Interviewer: The target is YlbF, a cell fate regulator of the YheA/YmcA family from Alicyclobacillus. Its sequence is MDRGVIWEKASELARLIADSEQARRYRDAKAKLDGSPEAQSLLRRFRELQEAVAEFQARRVPPMHYRHVIEEADRLLADMRRMPEIASFEEAERDLNQLLDAVSSRLQRGLSSPPNR
The starting binder, a 66-residue miniprotein, is MSSAREFFSFLMKSLLSGDLSPEEAKRLHEEAVEEVYEEIEDPEEAARLVLEGKVIYEAVIIIRER

Computed backbone of the complex, before any changes:
Amino acid sequence: MDRGVIWEKASELARLIADSEQARRYRDAKAKLDGSPEAQSLLRRFRELQEAVAEFQARRVPPMHYRHVIEEADRLLADMRRMPEIASFEEAERDLNQLLDAVSSRLQRGLSSPPNR
Amino acid sequence: MSSAREFFSFLMKSLLSGDLSPEEAKRLHEEAVEEVYEEIEDPEEAARLVLEGKVIYEAVIIIRER
């Protein structure tokens, strides 16, 4: 089989995915999120707190020494859940991830034919 | 292979979440493709994984670049 044809078909599929309703909703939600300095600040801070907790856990630091980090992350999560642009983006991202996972599974099954016999 | 597929999934999610830049994702994707060809002896399996990874990576790059 011509490998150039296979790569062209892969690129066509990638463009179809990028033109999907899920991809459109992701781009719209991301544009609103990118245009919100408050949302961007909350997201950046939340990622920092998550990384700090993961590091404390990996180093087996007793939780009493970083409870305040966990409490701040919880408060921040509550603030983030109240922001429509964050909530909408996370929903759109989840839906797009589900589409991509489904496409990936179809590609794996479509190329893995069971033996005849 | 499950680990190669898991790495492509991690790359895709990190690119969508903004944890990776498109430039970082390109380098990591290219490295992952090389590893698939080096570690997976069955050429049909390797080609399948590379194709799967290309479709997903290219779709996410287009989405991020728009």
Every structure and every verdict on binding here is computed; none of it has been measured. Round 1 is Glu52His, on the binder's third helix, where Glu52 hydrogen-bonds to the target's Ser104 and packs against Ser104 and Leu107. In what direction, if any, does the swap move binding?

Designer: Downward, by prediction, so the starting design remains the best design so far. His52 still packs on Ser104 and Leu107, but its hydrogen bond now goes to the target's Gln108. One polar contact replaces another, so the contacts don't really explain the loss.

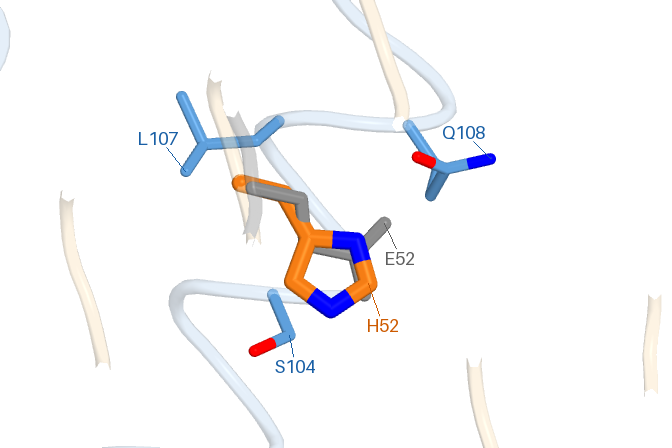
Glu52His on the binder, old side chain in gray and new one in orange, with the target's Ser104, Leu107 and Gln108 in blue. Here and below, any dashes link polar atoms that lie close in one sampled model; only those that persist from model to model count as bonds in the text.

Interviewer: Round 2 moves to the binder's first helix with Met12Ala. Met12 packs on the target's Leu100. Better binder, worse binder, or equivalent?

Designer: A better binder, the model says, and Met12Ala is carried forward. Ala12 has no steady contact with the target, while the neighboring Lys13 gains a salt bridge to the target's Asp101. Perhaps the smaller side chain gives Lys13 more freedom to pair with that opposite charge, which would be worth more than the lost methionine contact.

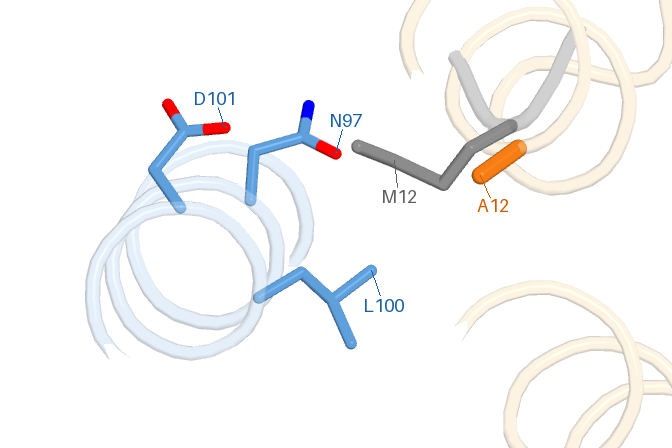
Met12Ala on the binder, near the target's Asn97, Leu100 and Asp101.

Interviewer: Round 3 pairs Lys13Leu with Lys54Phe. Lys13, on helix 1, packs on the target's Asn97 and holds that salt bridge to Asp101; Lys54, on helix 3, packs on Trp7. Would you expect the pair to help the binder engage the target?

Designer: No, predicted engagement is about the same, and the best design so far stands. Leu13 keeps Asn97 but can't form the salt bridge. Phe54 packs on Trp7 and Ala10, and the binder's Leu51 also reaches Trp7, while Glu58 loses its contacts with Ser11. Gains and losses may cancel, but the pair can't show what either swap does alone.

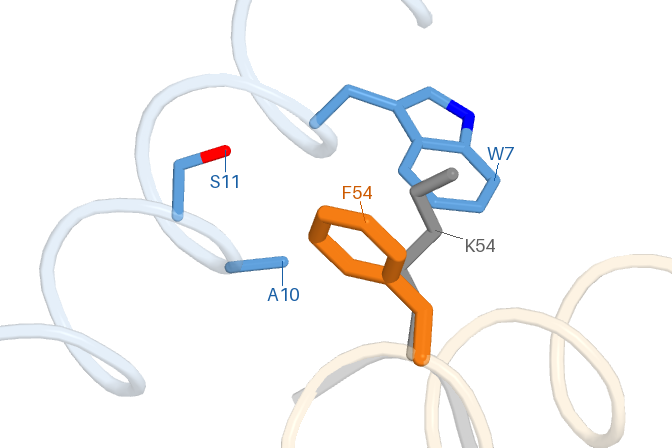
Lys54Phe on the binder, beside the target's Trp7, Ala10 and Ser11.

Interviewer: Round 4 is Arg5Tyr, near the start of helix 1. Arg5 packs on the target's Gln108. Relative to the best design so far, is the variant tighter or looser?

Designer: Far looser, according to the prediction, so Arg5 stays. Oddly, Tyr5 packs on both Ser104 and Gln108, so the contact list gives no warning. The loss of arginine's positive charge may matter, but that is only an inference.

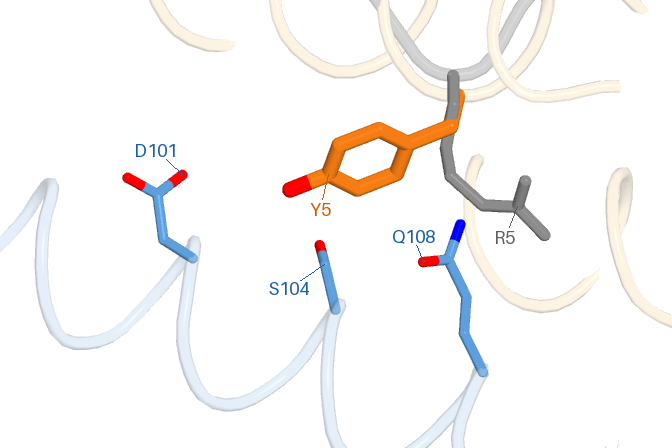
Arg5Tyr on the binder, with the target's Asp101, Ser104 and Gln108.

Interviewer: Round 5 combines Glu52Trp and Lys54Phe. Glu52 again hydrogen-bonds to Ser104 and packs on Ser104 and Leu107, and Lys54 packs on Trp7. Does the pair make this a better binder?

Designer: No, a worse one by prediction, and it isn't kept. Trp52 packs on the target's Val103 and Leu107 but loses Ser104. Phe54 covers Trp7 and Ala10, as in round 3. Elsewhere, Val55 drops Leu107 and Glu58 drops Ser11. Tryptophan's bulk may disturb its neighbors, though neither swap is tested alone here.

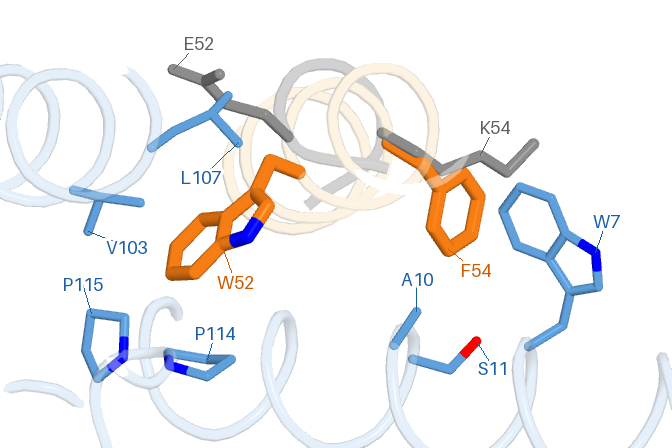
Glu52Trp and Lys54Phe on the binder, around the target's Trp7, Ala10, Val103 and Leu107.

Interviewer: Round 6 is Ile63Val, late in helix 3. Ile63 packs on the target's Ala18, Ala23, Tyr26 and Leu96. Which way does binding move, if at all?

Designer: No direction; modelled binding stays about where it was, and so does the best design so far. Val63 keeps Ala18 and Tyr26 but loses steady contact with Ala23 and Leu96. Valine is slightly smaller yet still greasy, which probably suffices for this nonpolar patch.

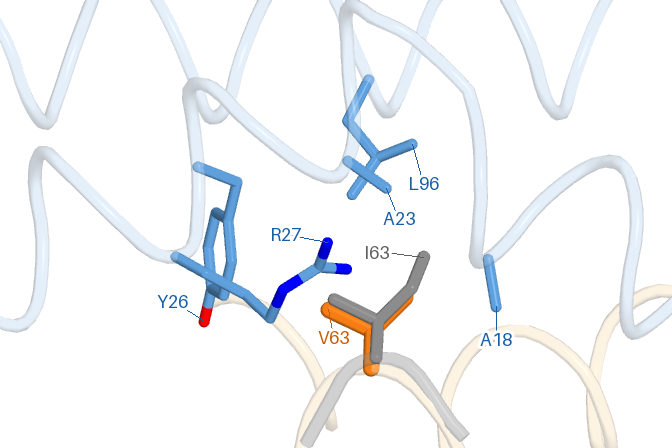
Ile63Val on the binder, against the target's Ala18, Ala23, Tyr26 and Leu96.

Interviewer: Round 7 joins Ala47Ile and Leu51Tyr, both on helix 3. Ala47 has no steady target contact; Leu51 packs on the target's Ile6 and Ala10. Better, worse, or equivalent?

Designer: Better, by prediction, and both swaps are carried forward. Tyr51 packs on Ile6, Trp7, Ala10 and Leu111, whereas Ile47 still touches nothing steadily. Glu52 loses its hydrogen bond to Ser104, and Glu58 loses Ala14. The broad aromatic ring plausibly suits this greasy surface, but the swaps arrive together, so the credit can't be divided.

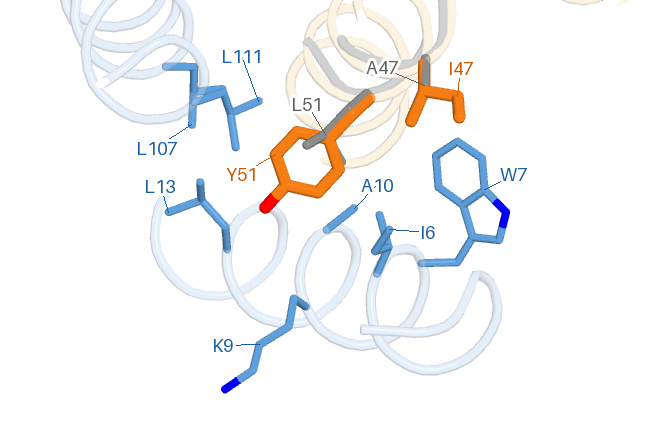
Ala47Ile and Leu51Tyr on the binder, with the target's Ile6, Trp7, Ala10 and Leu111.

Interviewer: Round 8 returns to position 52 with Glu52Leu. In the current design Glu52 packs on the target's Leu107 and Gln108 and hydrogen-bonds to the backbone of Gln108. Would you expect leucine to help?

Designer: Yes, the model expects it to help, and Glu52Leu joins the best design so far. Leu52 packs on the same two residues without the hydrogen bond. Arg5 now hydrogen-bonds to Ser104 and packs on Ser104 and Ser105, while Glu58 no longer packs on Ser11. A likely reason is that an uncharged, greasy side chain is more at home against Leu107.

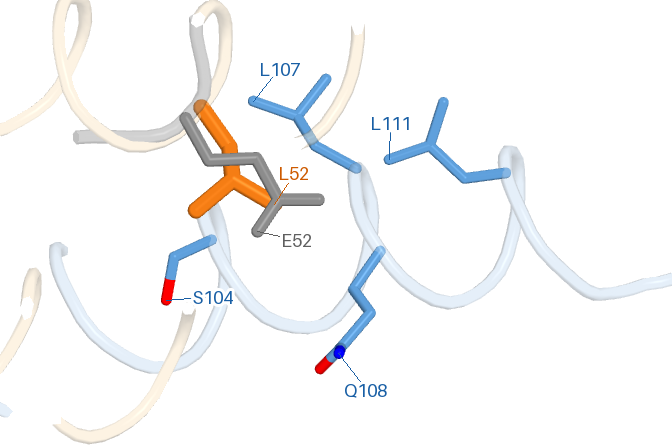
Glu52Leu on the binder, near the target's Ser104, Leu107 and Gln108.

Interviewer: Round 9 is Ser9Leu on helix 1, where Ser9 hydrogen-bonds to the target's Ser104. Is the variant tighter or looser than the best design so far?

Designer: Neither; its predicted affinity is about the same, and Ser9 stays. Leu9 packs on Leu100, Asp101 and Ser104 in place of the hydrogen bond, while Ile62 loses Ala14. The greasy contact gained may roughly offset the polar one lost.

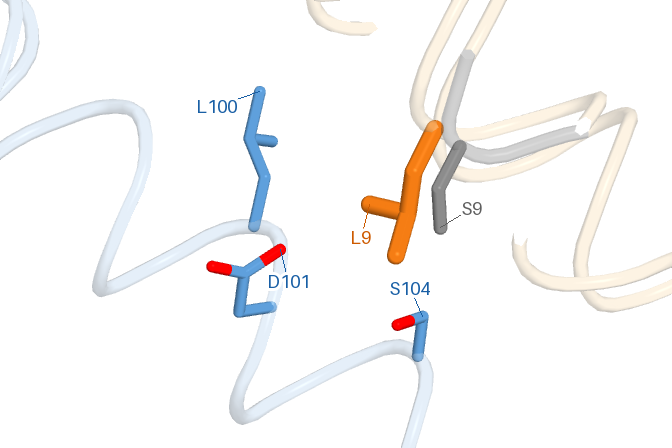
Ser9Leu on the binder, facing the target's Leu100, Asp101 and Ser104.

Interviewer: Round 10 is Val50Ile on helix 3. Val50 packs on the target's Trp7. Does isoleucine make a better binder?

Designer: No, it's predicted to be no different, so valine remains. Ile50 packs on Trp7 just as Val50 does. The two side chains are close in size and equally greasy, which fits the flat result.

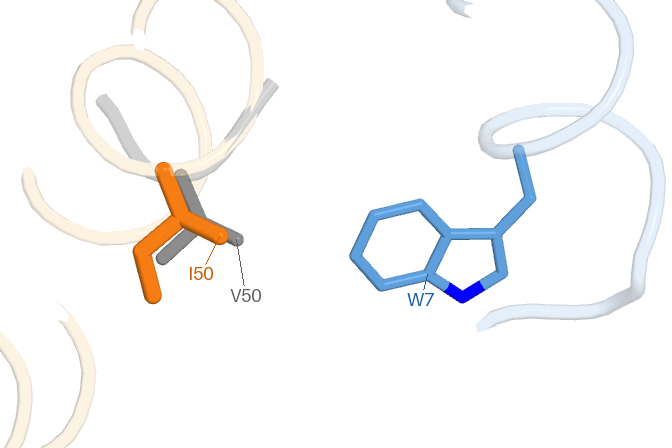
Val50Ile on the binder, next to the target's Trp7.

Interviewer: Round 11 pairs Ser9Glu with Lys54Ala. Ser9 hydrogen-bonds to Ser104; Lys54 packs on Trp7 and Ala10. Which way does binding go?

Designer: Nowhere much; the prediction is about level, and the best design so far is unchanged. Glu9 keeps the hydrogen bond and packs on Ser104, but sits near the like charge of the target's Asp101. Ala54 keeps only Trp7. Arg5 loses its hydrogen bond to Ser104, and Ile47 picks up Ile6. With two swaps at once, small opposing effects could be hidden.

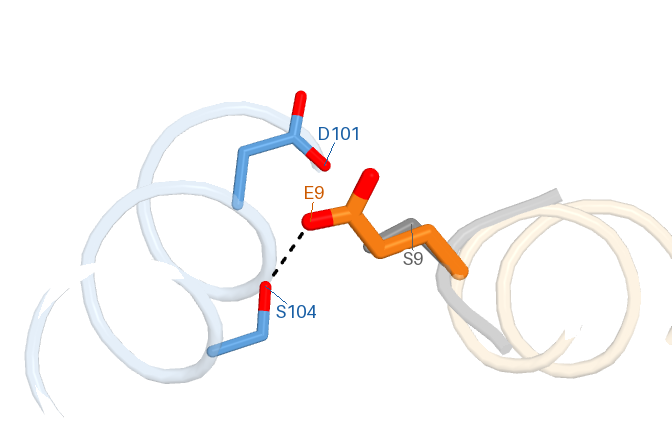
Ser9Glu on the binder, with the target's Asp101 and Ser104.

Interviewer: Round 12 keeps Lys54Ala but pairs it with Ile62Met. Lys54 packs on Trp7 and Ala10; Ile62 packs on the target's Ala14, Arg15 and Ala18. Better, worse, or equivalent?

Designer: About equivalent, by prediction, so neither swap is kept. Met62 holds all three of its contacts, and Ala54 again keeps only Trp7. Val50 and Tyr51 lose Trp7, while the binder's Glu34 gains a salt bridge to the target's Arg3. Methionine is also greasy and flexible, so it plausibly fills the same role as isoleucine.

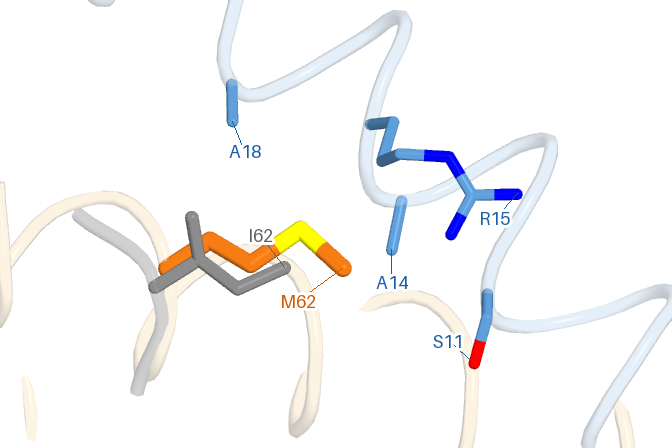
Ile62Met on the binder, over the target's Ala14, Arg15 and Ala18.

Interviewer: Round 13 is Ile63Pro. Ile63 still packs on Ala18, Ala23, Tyr26 and Leu96. Would you expect proline to help engagement?

Designer: No, it should hinder it badly, the model says, and Ile63 stays. The prediction doesn't settle on a reliable way for this variant to dock, so there are no new contacts to read. Proline tends to break helices, and this position lies within one, so damage to the helix is the likely cause.

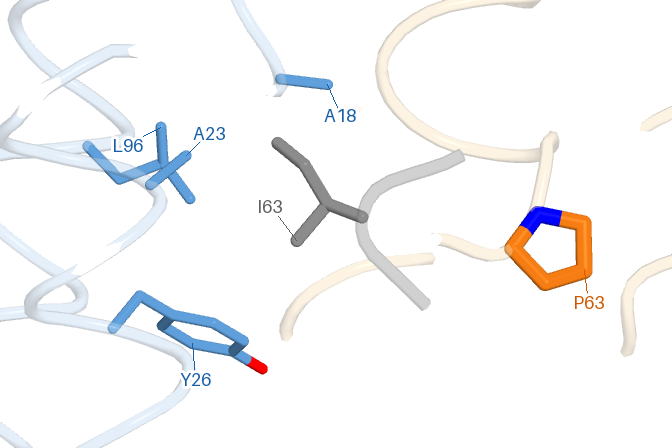
Ile63Pro laid onto the earlier design's pose, with the target's Ala18, Ala23, Tyr26 and Leu96.

Interviewer: Round 14 is Leu16Ser on helix 1. Leu16 packs on the target's Tyr26 and Leu96, and its backbone hydrogen-bonds to Tyr26. Tighter or looser?

Designer: Much looser, by prediction, and leucine is retained. Again, no trustworthy docked arrangement emerges. Serine is small and polar, so it probably can't replace the greasy packing against Tyr26 and Leu96.

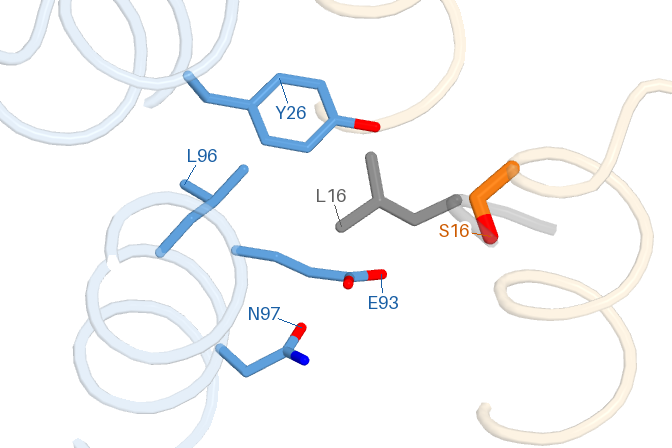
Leu16Ser on the binder, near the target's Tyr26 and Leu96.

Interviewer: Round 15 joins Lys54Ala and Ile56Leu. Lys54 packs on Trp7 and Ala10; Ile56, also on helix 3, packs on Leu100 and Ser104. Does the pair improve the binder?

Designer: No, predicted binding is no different, and the best design so far holds. Leu56 touches the same two residues, and Ala54 keeps Trp7 alone. Around them, Val50 and Tyr51 lose Trp7 while Tyr57 gains it. Leucine and isoleucine are equal in size and greasiness, so an even result isn't surprising.

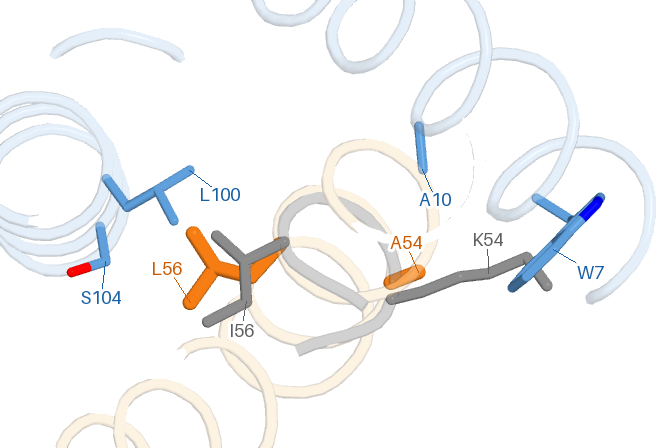
Lys54Ala and Ile56Leu on the binder, with the target's Trp7, Ala10, Leu100 and Ser104.

Interviewer: Round 16 is Leu52Ile, at the position changed in round 8. Leu52 packs on Leu107 and Gln108. In what direction does isoleucine move binding?

Designer: In no clear direction; the prediction is about the same, and leucine stays. Ile52 packs on Ser104 as well as Leu107 and Gln108, but Arg5 stops packing on Ser104 and Ser105. Both side chains are greasy and alike in size, so either seems to serve.

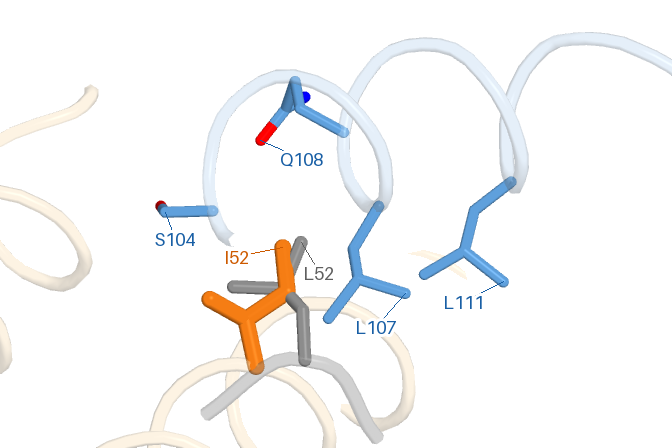
Leu52Ile on the binder, against the target's Ser104, Leu107 and Gln108.

Interviewer: Round 17 pairs Arg5Gln with Val50Phe. Arg5 hydrogen-bonds to Ser104 and Gln108 and packs on both and on Ser105; Val50 packs on Trp7. Better, worse, or equivalent?

Designer: Far worse, by prediction, and neither swap is kept. The model finds no dependable docking, so the contacts can't be compared. Glutamine lacks arginine's charge, and Arg5Tyr also fares badly, so position 5 is a suspect. Still, nothing here separates it from the bulkier Phe50.

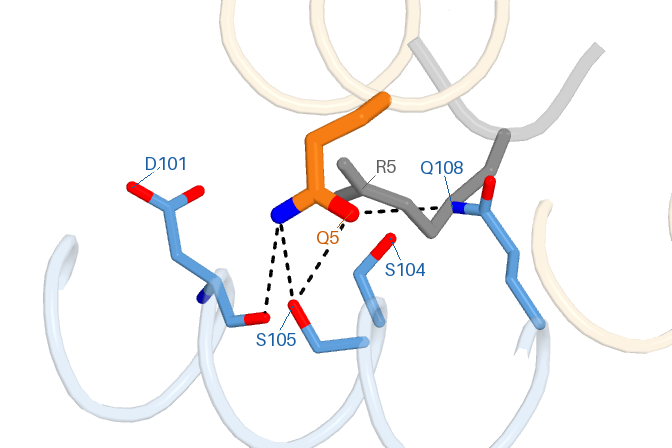
Arg5Gln on the binder, by the target's Ser104, Ser105 and Gln108.

Interviewer: Which design finishes as the best overall?

Designer: The one from round 8, carrying Met12Ala, Ala47Ile, Leu51Tyr and Glu52Leu. It is predicted to bind far better than the start, and its sequence is MSSAREFFSFLAKSLLSGDLSPEEAKRLHEEAVEEVYEEIEDPEEAIRLVYLGKVIYEAVIIIRER

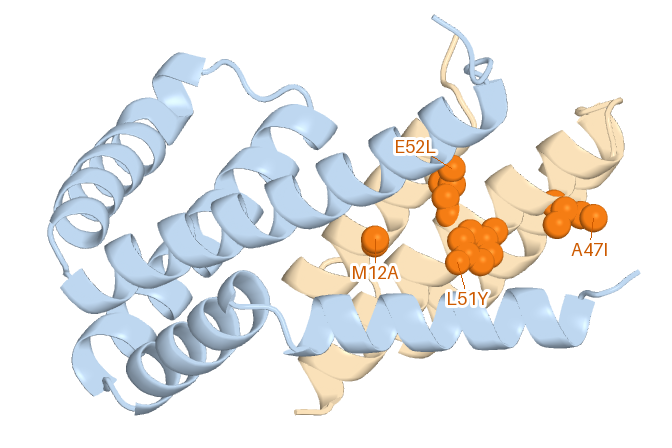
The whole complex, target in pale blue and binder in pale orange, with the side chains at positions 12, 47, 51 and 52 as orange spheres.

Interviewer: So what does this target want from a binder?

Designer: The predictions favor two helices that lay greasy side chains on the target's helices and place a few polar ones at the edge.

On helix 1, Leu16 should stay greasy to cover Tyr26 and Leu96; serine there is predicted to be very costly. Arg5 looks worth keeping: tyrosine alone does great harm, while glutamine is tested only alongside Val50Phe. Position 12 does better small, with alanine over methionine. Position 9 tolerates serine or leucine, and apparently glutamate.

On helix 3, position 52 favors a mid-sized greasy residue, leucine or isoleucine, over glutamate. Histidine does worse in an earlier design, as does tryptophan paired with Lys54Phe. Tyr51 spreads over Ile6, Trp7 and Ala10, though its benefit can't be separated from that of Ile47. Position 63 accepts isoleucine or valine against Ala18 and Tyr26, but not proline. Positions 50, 56 and 62 seem content with similar greasy residues, the last two judged only in pairs. Position 54 looks forgiving, but it is never tested alone.

What to avoid, then, is proline within the helix, a small polar residue in the greasy core, and the casual loss of Arg5. Contact counts deserve caution too: Arg5Tyr gains a contact and still fares far worse, while Met12Ala gives one up and comes out ahead.